# Mutating a minibinder against a DNA primase/nucleoside triphosphatase domain protein

The target is a DNA primase/nucleoside triphosphatase C-terminal domain-containing protein from Gammaproteobacteria.

Target sequence: MPNPLKVLDHSFKSQMEAEQFFYGIRDKYLAIGGDIKDSADFDLLCELYVKYCEYTDWPLPASPIAFYTRNISRGVGPKGGTTQGFVVKFNNGSEQEFSAKRAIRALASR

Starting minibinder: QNDPFYRYLARHYSPRQLRRRRRRLRRQRAAVAARLRRLRRRGGRRSAAAQEEEEEMEDQIAHIDAAYNFISNYLN

The predicted pose of the binder on its target:
């Protein structure tokens, strides 16, 4: 069964299509650096993250104010590694890493 | 408001969707408040992790209240 999903005005026929879209945003900001804020890219990431939290019953810790990209450690020990992902910055100074792939999977499963 | 999150909500959510979110925020607040009360009733010496958990729940409640008030003011 296909798992289509929407994020704001963007419709995706599959999880893979959505991943490629958000990986494009990730790659853009890995290249130019800096924070993703108060822009169309911010709105897209904000919707993705907010829905991810909603669908996983995770209350937002604070108000998102920006996103950025970096290499993210996937754990410690023999299977540890690094992947590229997003970090959300909150208005209380805290930050949280999240996986676009996991968020997209959560949205598509609804 | 100057907060990017509230501008995002205003740009993409209709009044009906904002009222639905406000109801969700009220339910979330009740759940977090109940968890916080249970954490505090355990008493005694608390670990650094437990103190951090308490602070996170307090921040969540403050965020929920701010978002609820924003939506209420925006809709009025």
């Amino acid at each position: 069964m296909p798992n289509p999903l929407k994020v704001l005005d963007h419709s995706f026929k599959s999880q893979m299509e959505a991943e490629q879209f958000f990986y494009g945003i990730r790659d853009k900001y890995l290249a130019i650096g800096g924070d993703i804020k108060d822009s169309a890219d911010f709105d897209l990431l904000c919707e993705l993250y907010v829905k991810y939290c909603e669908y996983t019953d995770w209350p937002l810790p604070a108000s998102p104010i920006a996103f950025y990209t970096r290499n993210i450690s996937r754990g410690v020990g023999p299977k540890g590694g690094t992947t590229q992902g997003f970090v959300v910055k909150f208005n209380n100074g805290s930050e949280q890493e999240f996986s676009a792939k996991r968020a997209i999977r959560a949205l598509a499963s609804r | 408001q100057n907060d990017p999150f509230y501008r995002y909500l205003a740009r993409h959510y209709s009044p009906r969707q904002l009222r639905r979110r406000r109801r969700r925020l009220r339910r979330q607040r009740a759940a977090v408040a109940a968890r916080l009360r249970r954490l505090r009733r355990r008493g005694g010496r608390r670990s650094a992790a437990a103190q951090e958990e308490e602070e996170e729940m307090e921040d969540q409640i403050a965020h929920i209240d701010a978002a609820y008030n924003f939506i209420s003011n925006y809709l009025n």

All structures and changes in binding described here come from a model's predictions, not from measurements.

## 1. Y8A + R24W

In the starting binder, Y8 on helix 1 lies against target D43, C46 and E47 and hydrogen-bonds to E47, while R24 on helix 2 forms a salt bridge with target E54. Predicted binding is greatly reduced, and the binder cannot be placed reliably. Alanine probably leaves a gap where the ring sat, though either mutation could be responsible.

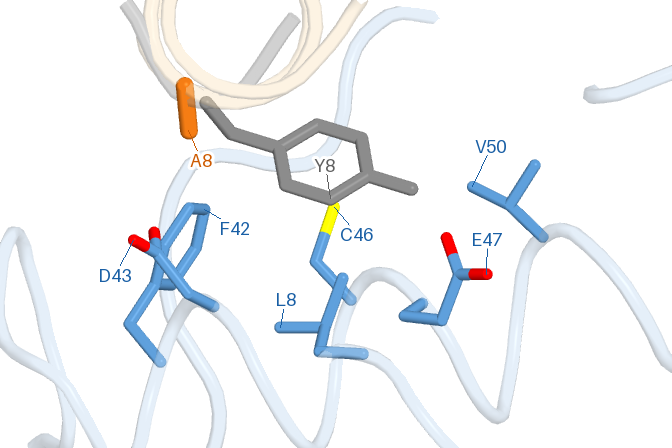
Y8A superimposed near target D43, C46 and E47, with the old side chain gray, the new one orange and target residues blue. Only one of the repeated predictions is pictured each time, with dashes for its possible hydrogen bonds; the description keeps to bonds found in a majority of the models.

## 2. P4F + R11K + R24H + D59L

On helix 1, P4 rests on target F42 and I65, and R11 pairs with target D38 and D43. R24 pairs with target E54, and D59 on helix 3 grazes target P61 and N92. This candidate ranks far worse. No dependable binding mode emerges; phenylalanine may be too bulky for the proline's place.

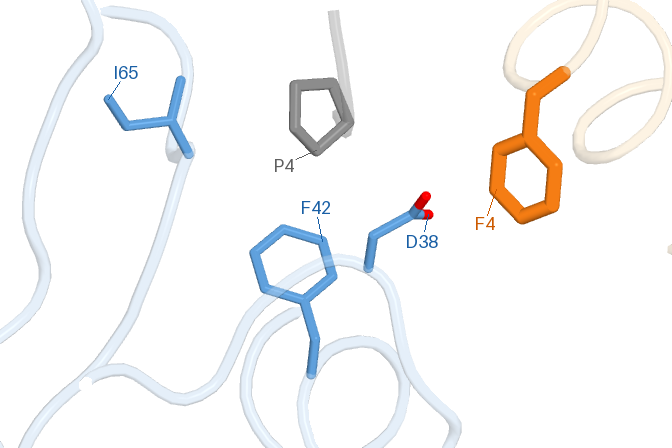
P4F superimposed near target D38, F42 and I65.

## 3. Y8F + Y13W

Both tyrosines, Y8 on helix 1 and Y13 in the following loop, hydrogen-bond to target E47. The predicted effect is strongly positive, and this candidate becomes the incumbent, the design that later mutations build on.

F8 keeps the ring's packing without the hydroxyl. W13 preserves the bond to target E47 and, together with binder F5, now contacts target V50. Binder R21 also escapes a like-charge approach to target K51. Better burial of nonpolar surface plausibly explains the gain, though neither mutation is tested alone.

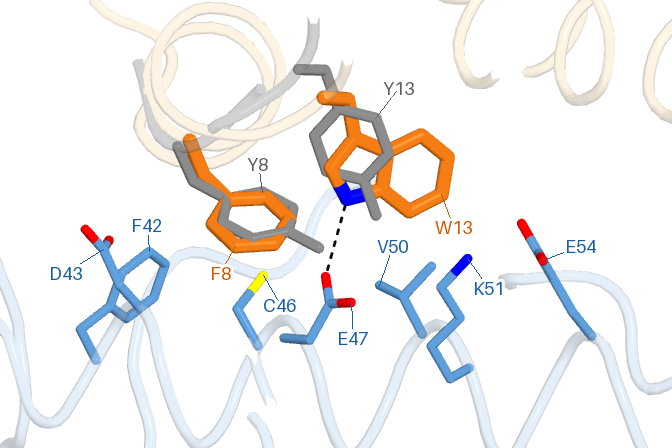
Y8F + Y13W beside target D43, C46, E47 and V50.

## 4. F8Y + H12R + W13Y + Q28H

F8 and W13 meet the target helix around E47, H12 touches target L8 and hydrogen-bonds to target D43, and Q28 on helix 2 rests on target P59. The combination is predicted to be very damaging. Its pose is uncertain, but restoring both tyrosines probably undoes the previous gain.

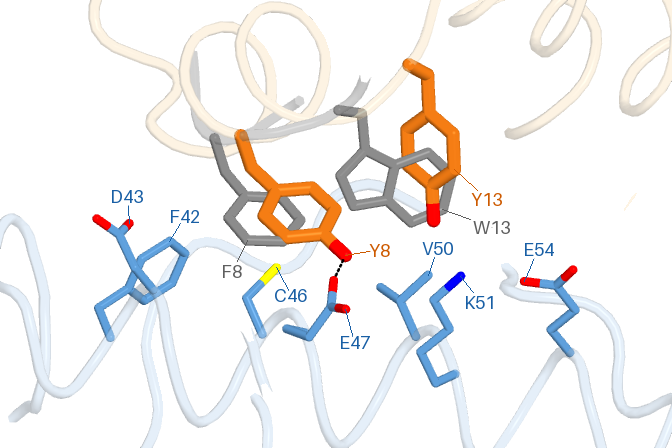
F8Y + W13Y beside target D43, C46, E47 and V50.

## 5. F8Y + R21H

F8 covers target D43, C46 and E47, and R21 on helix 2 forms a salt bridge with target E54. Predicted binding is sharply reduced.

Y8 regains its hydrogen bond to target E47, H21 makes no lasting contact, and binder D3 loses its bond to target S63. An extra hydrogen bond need not help, perhaps because the hydroxyl must shed water to form it. The lost salt bridge may also contribute.

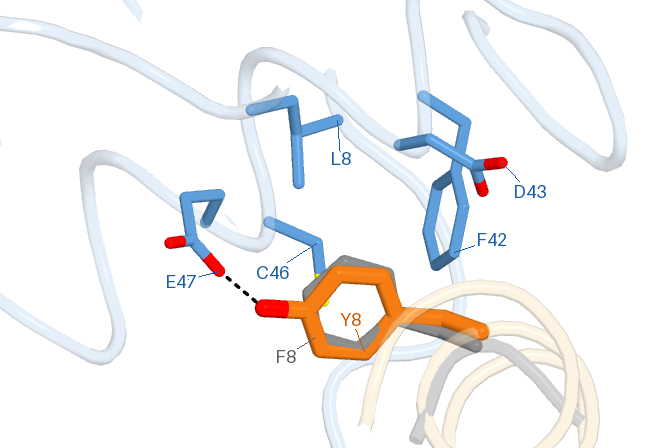
F8Y beside target D43, C46 and E47.

## 6. P4L + Y6E + H12K + H63L

P4 contacts target F42 and I65, Y6 brushes target S63, H12 bonds to target D43, and H63 on helix 3 lies against target A62. The candidate ranks far below the incumbent and has no reliable pose. Replacing the compact rings of P4 and H12 may spoil the fit of helix 1.

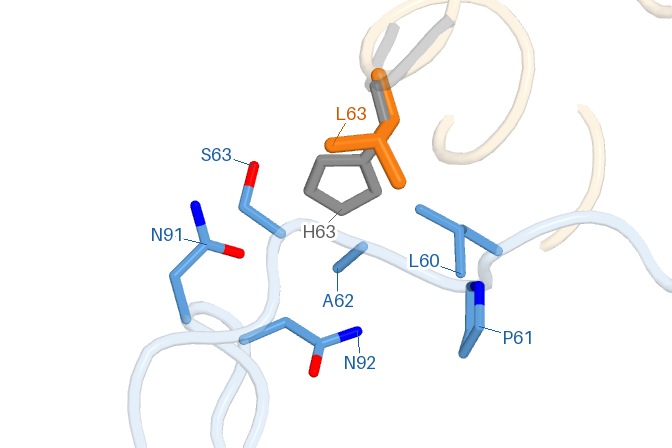
H63L superimposed near target A62, S63, N91 and N92.

## 7. F5L + F8M

F5 sits among target C46, V50, L60, S63 and P64, and F8, a turn away, also touches target C46. The predicted effect is strongly negative, with no trustworthy placement. Both replacements are hydrophobic, which suggests that this surface needs the size or flatness of an aromatic ring too.

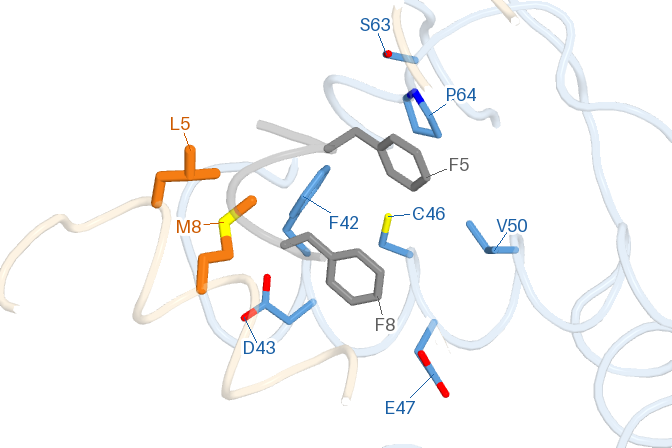
F5L + F8M superimposed near target C46, E47, V50 and P64.

## 8. W13M + R21L + V32I + N69D

W13 engages target E47 and V50, and R21 pairs with target E54; binder V32 and N69 have no steady target contacts. Predicted binding is much reduced.

M13 only skims target V50, and L21 target L60. New polar contacts from helix 2, including binder R20 with target E54, apparently cannot replace the indole's packing and hydrogen bond.

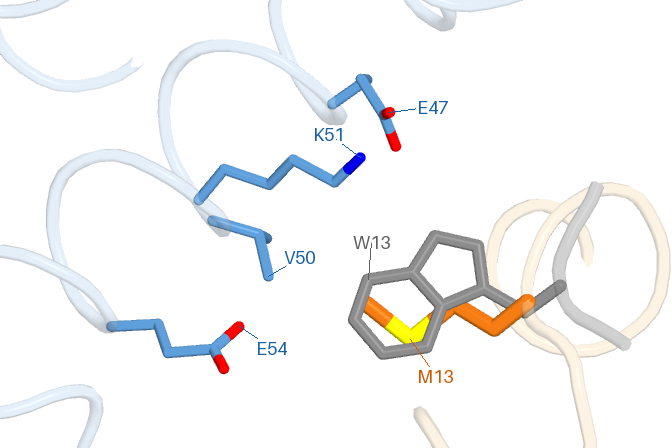
W13M beside target E47, V50, K51 and E54.

## 9. F5Q + Y6R + R7M + R24W

F5 fills the patch around target C46 and V50, Y6 grazes target S63, and R7 and R24 form salt bridges with target D38 and D57, respectively. These mutations are predicted to be highly damaging. The pose is unresolved, but a polar glutamine on a nonpolar patch and the removal of charge pairs are plausible costs.

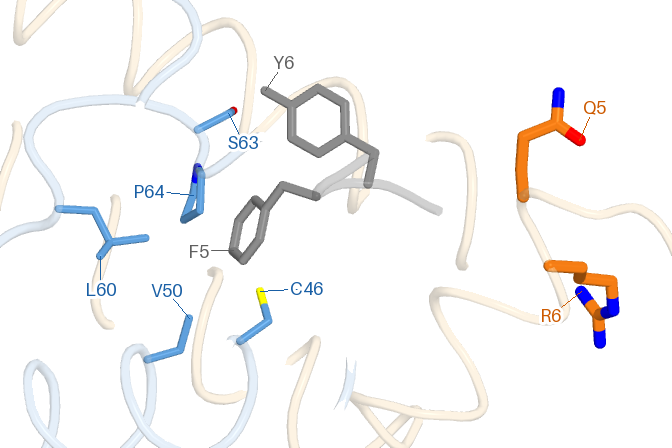
F5Q + Y6R superimposed near target C46, V50, S63 and P64.

## 10. D3L + R7N + R11H + H12Y

D3, just before helix 1, hydrogen-bonds to target S63 and N91. R7 pairs with target D38, while R11 and H12 engage target D43. The candidate ranks far worse, and no convincing complex forms. Losing both arginines probably leaves these target aspartates without complementary charge.

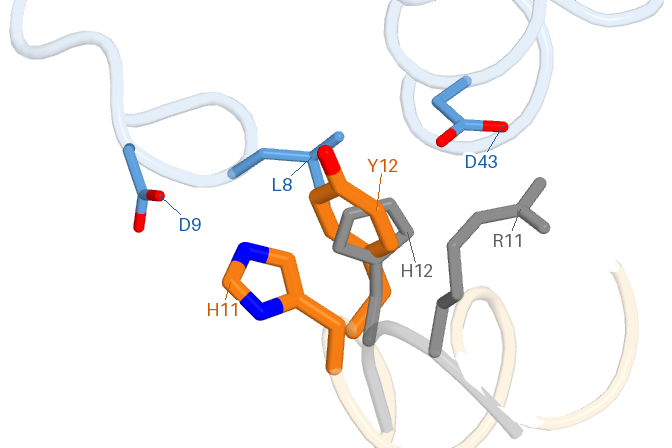
R11H + H12Y superimposed near target L8, D9 and D43.

## 11. F8Y + W13R + R21L + E58A

F8 and W13 both meet target E47, W13 also covers target V50, and R21 pairs with target E54. Binder E58 makes no steady contact. The predicted effect is large and negative.

Y8 hydrogen-bonds to target E47, L21 grazes target E54, and R13 forms salt bridges with both glutamates. Such charge pairs seem a poor exchange for tryptophan's packing, although Y8 may share the blame.

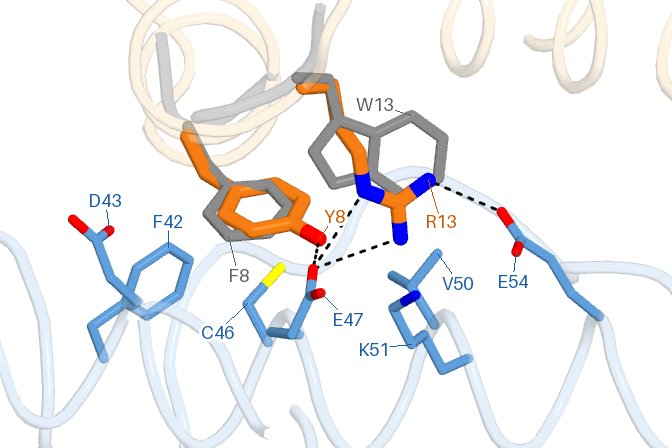
F8Y + W13R beside target C46, E47, V50 and E54.

## 12. D3N + R21L + R24F + I64M

D3 bonds to target S63 and N91, R21 and R24 pair with target E54 and D57, respectively, and I64 on helix 3 has no steady contact. Predicted binding is improved, making this the new incumbent.

F24 nestles against target C53, E54 and L60. L21 lies against target E54 and bonds to it through its own backbone. N3 retains the bond to target S63, and M64 brushes target L60 and P61. Trading flexible charged side chains for nonpolar packing is a likely benefit, though the four mutations are not separated.

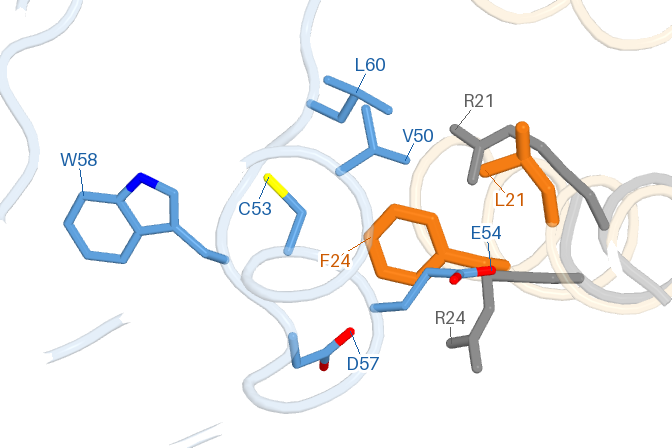
R21L + R24F beside target C53, E54, D57 and L60.

## 13. N3T + Y6Q + F8M + F24W

N3 bonds to target S63, which Y6 brushes. F8 covers target D43, C46 and E47, and F24 covers target C53, E54 and L60. This candidate ranks worse than the new incumbent.

T3, M8 and W24 keep those partners, and W24 adds a hydrogen bond to target D57. However, binder W13 and L21 lose their hold on target E54, so the larger ring may be displacing its neighbors.

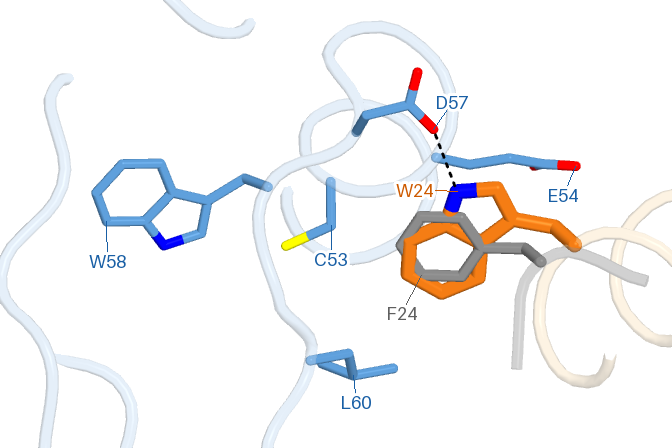
F24W beside target C53, E54, D57 and L60.

## 14. H12D + F24M + D59H + Q60V

H12 and D59 hydrogen-bond to target D43 and N92, respectively, while F24 sits by target C53 and Q60 on target P61. Predicted binding is severely reduced.

The binder adopts another pose, with M24 against target D27, L30 and A31, and D12 without a steady partner. Repulsion between binder D12 and target D43 could disfavor the original site.

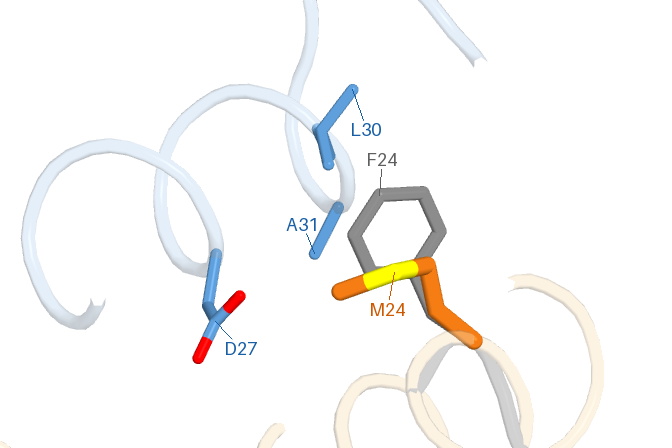
F24M, with the binders superimposed, near target D27, L30 and A31.

## 15. N3Q + H12R

N3 hydrogen-bonds to target S63, and H12 touches target L8 while bonding to target D43. The pair is predicted to be damaging.

Q3 loses its contact and R12 keeps only target L8. Binder P4 and R7 also lose their partners, suggesting that helix 1 shifts. Near an aspartate, histidine's geometry may matter more than a full positive charge.

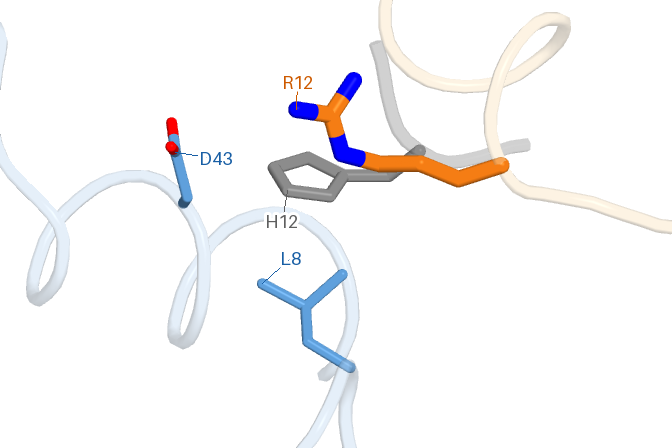
H12R beside target L8 and D43.

## 16. F5H + D59H

F5 lies among target C46, V50, S63 and P64, and D59 bonds to target N92. The result ranks far worse.

The binder relocates, placing H5 among target H10, F12, E17 and F21, and H59 by target M16 and E19. Histidine is aromatic, but probably too polar for the patch that F5 occupies.

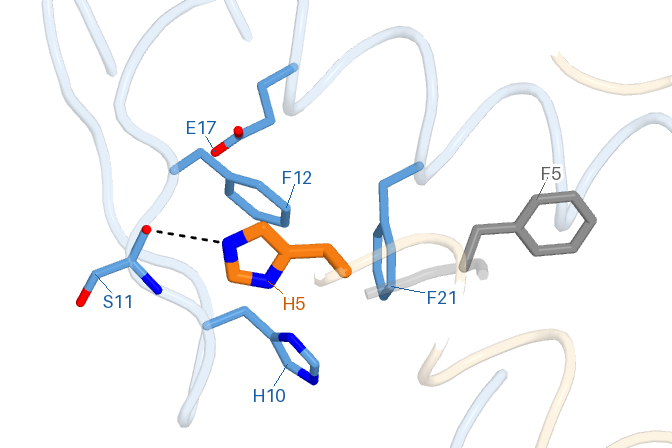
F5H, with the binders superimposed, near target H10, F12, E17 and F21.

## 17. Q60W + M64I

On helix 3, Q60 rests on target P61, and M64 lightly touches target L60 and P61. Predicted binding is essentially unchanged, so the incumbent stays.

W60 spreads over target P59, L60 and P61 and bonds to the backbone of L60, while I64 makes no steady contact. Lost packing on target E54 and a lost bond to target N92 may cancel these gains.

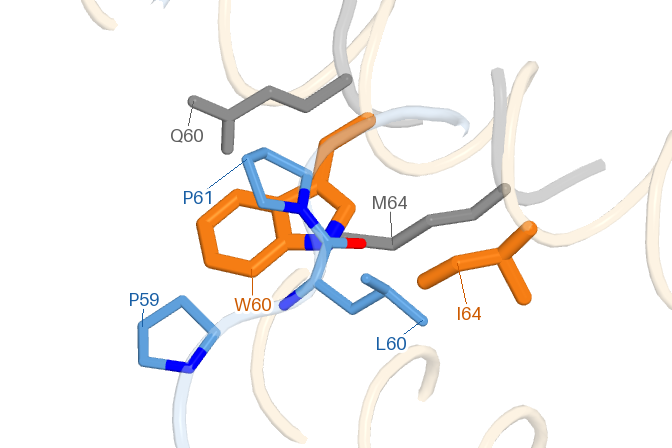
Q60W + M64I beside target P59, L60 and P61.

## 18. Y6M + D59S + Q60G + H63N

Y6 grazes target S63, while D59, Q60 and H63 together hold the target loops at P61, A62, N91 and N92. The predicted effect is negative.

M6, S59 and G60 make only glancing contacts, and N63 keeps just target A62. The shorter helix 3 side chains lose the hydrogen bonds to target N91 and N92, a likely cost, and glycine may also loosen the helix.

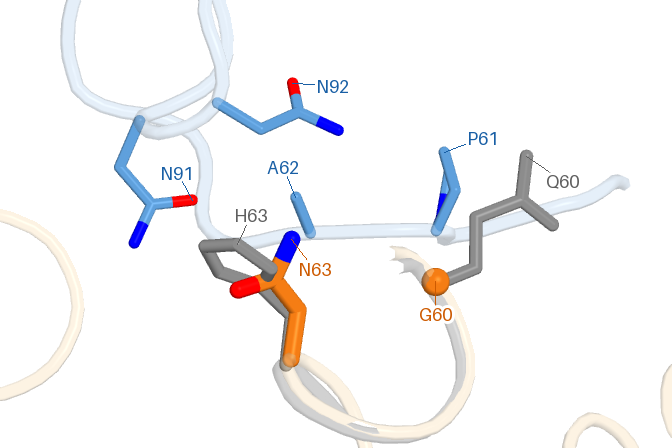
Q60G + H63N beside target P61, A62, N91 and N92.

## 19. F5H + H12Y

F5 occupies the patch around target C46 and V50, and H12 contacts target L8 and D43. Predicted binding is greatly reduced, leaving the pose in doubt. As in candidate 16, histidine may be too polar at position 5, and tyrosine may not reproduce the bond to target D43.

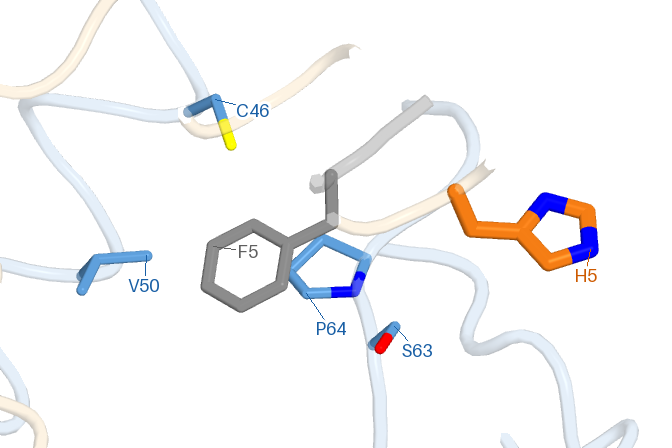
F5H superimposed near target C46, V50, S63 and P64.

## What the predictions favor

Candidate 12 is the best design overall. It carries D3N + Y8F + Y13W + R21L + R24F + I64M, ranks far better than the start, and has a confidently predicted interface.

Final sequence: QNNPFYRFLARHWSPRQLRRLRRFLRRQRAAVAARLRRLRRRGGRRSAAAQEEEEEMEDQIAHMDAAYNFISNYLN

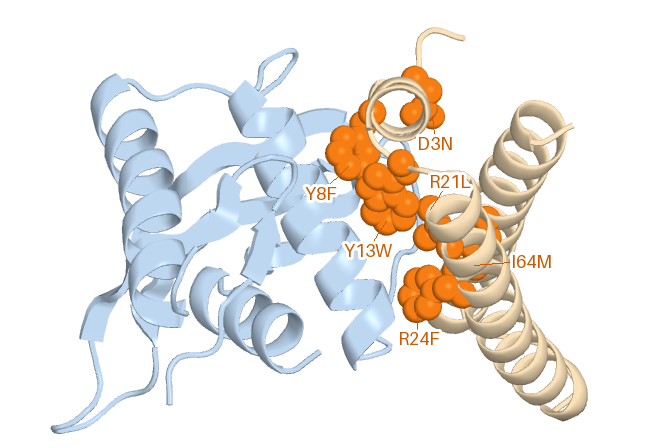
The final complex, with the target pale blue, the binder pale orange and side chains that differ from the start as orange spheres.

The predictions favor aromatic and nonpolar binder residues along the target helix from F42 to E54: phenylalanines at 5, 8 and 24, leucine at 21, and a tryptophan at 13 that both packs and donates a hydrogen bond. Around them, the best design keeps a compact P4, positive R7 and R11 facing target D38 and D43, and H12 bonded to target D43. Binder N3, D59 and H63 hydrogen-bond to the target loops, and tryptophan appears tolerated at binder position 60.

Because every candidate combines mutations, the preference at any one position is an inference. On that basis, the predictions disfavor polar or smaller residues at 5, tyrosine or nonaromatic residues at 8, replacing H12 or W13, removing the helix 1 arginines, and shortening the contacting side chains of helix 3. They also argue against giving up aromatic packing to gain salt bridges.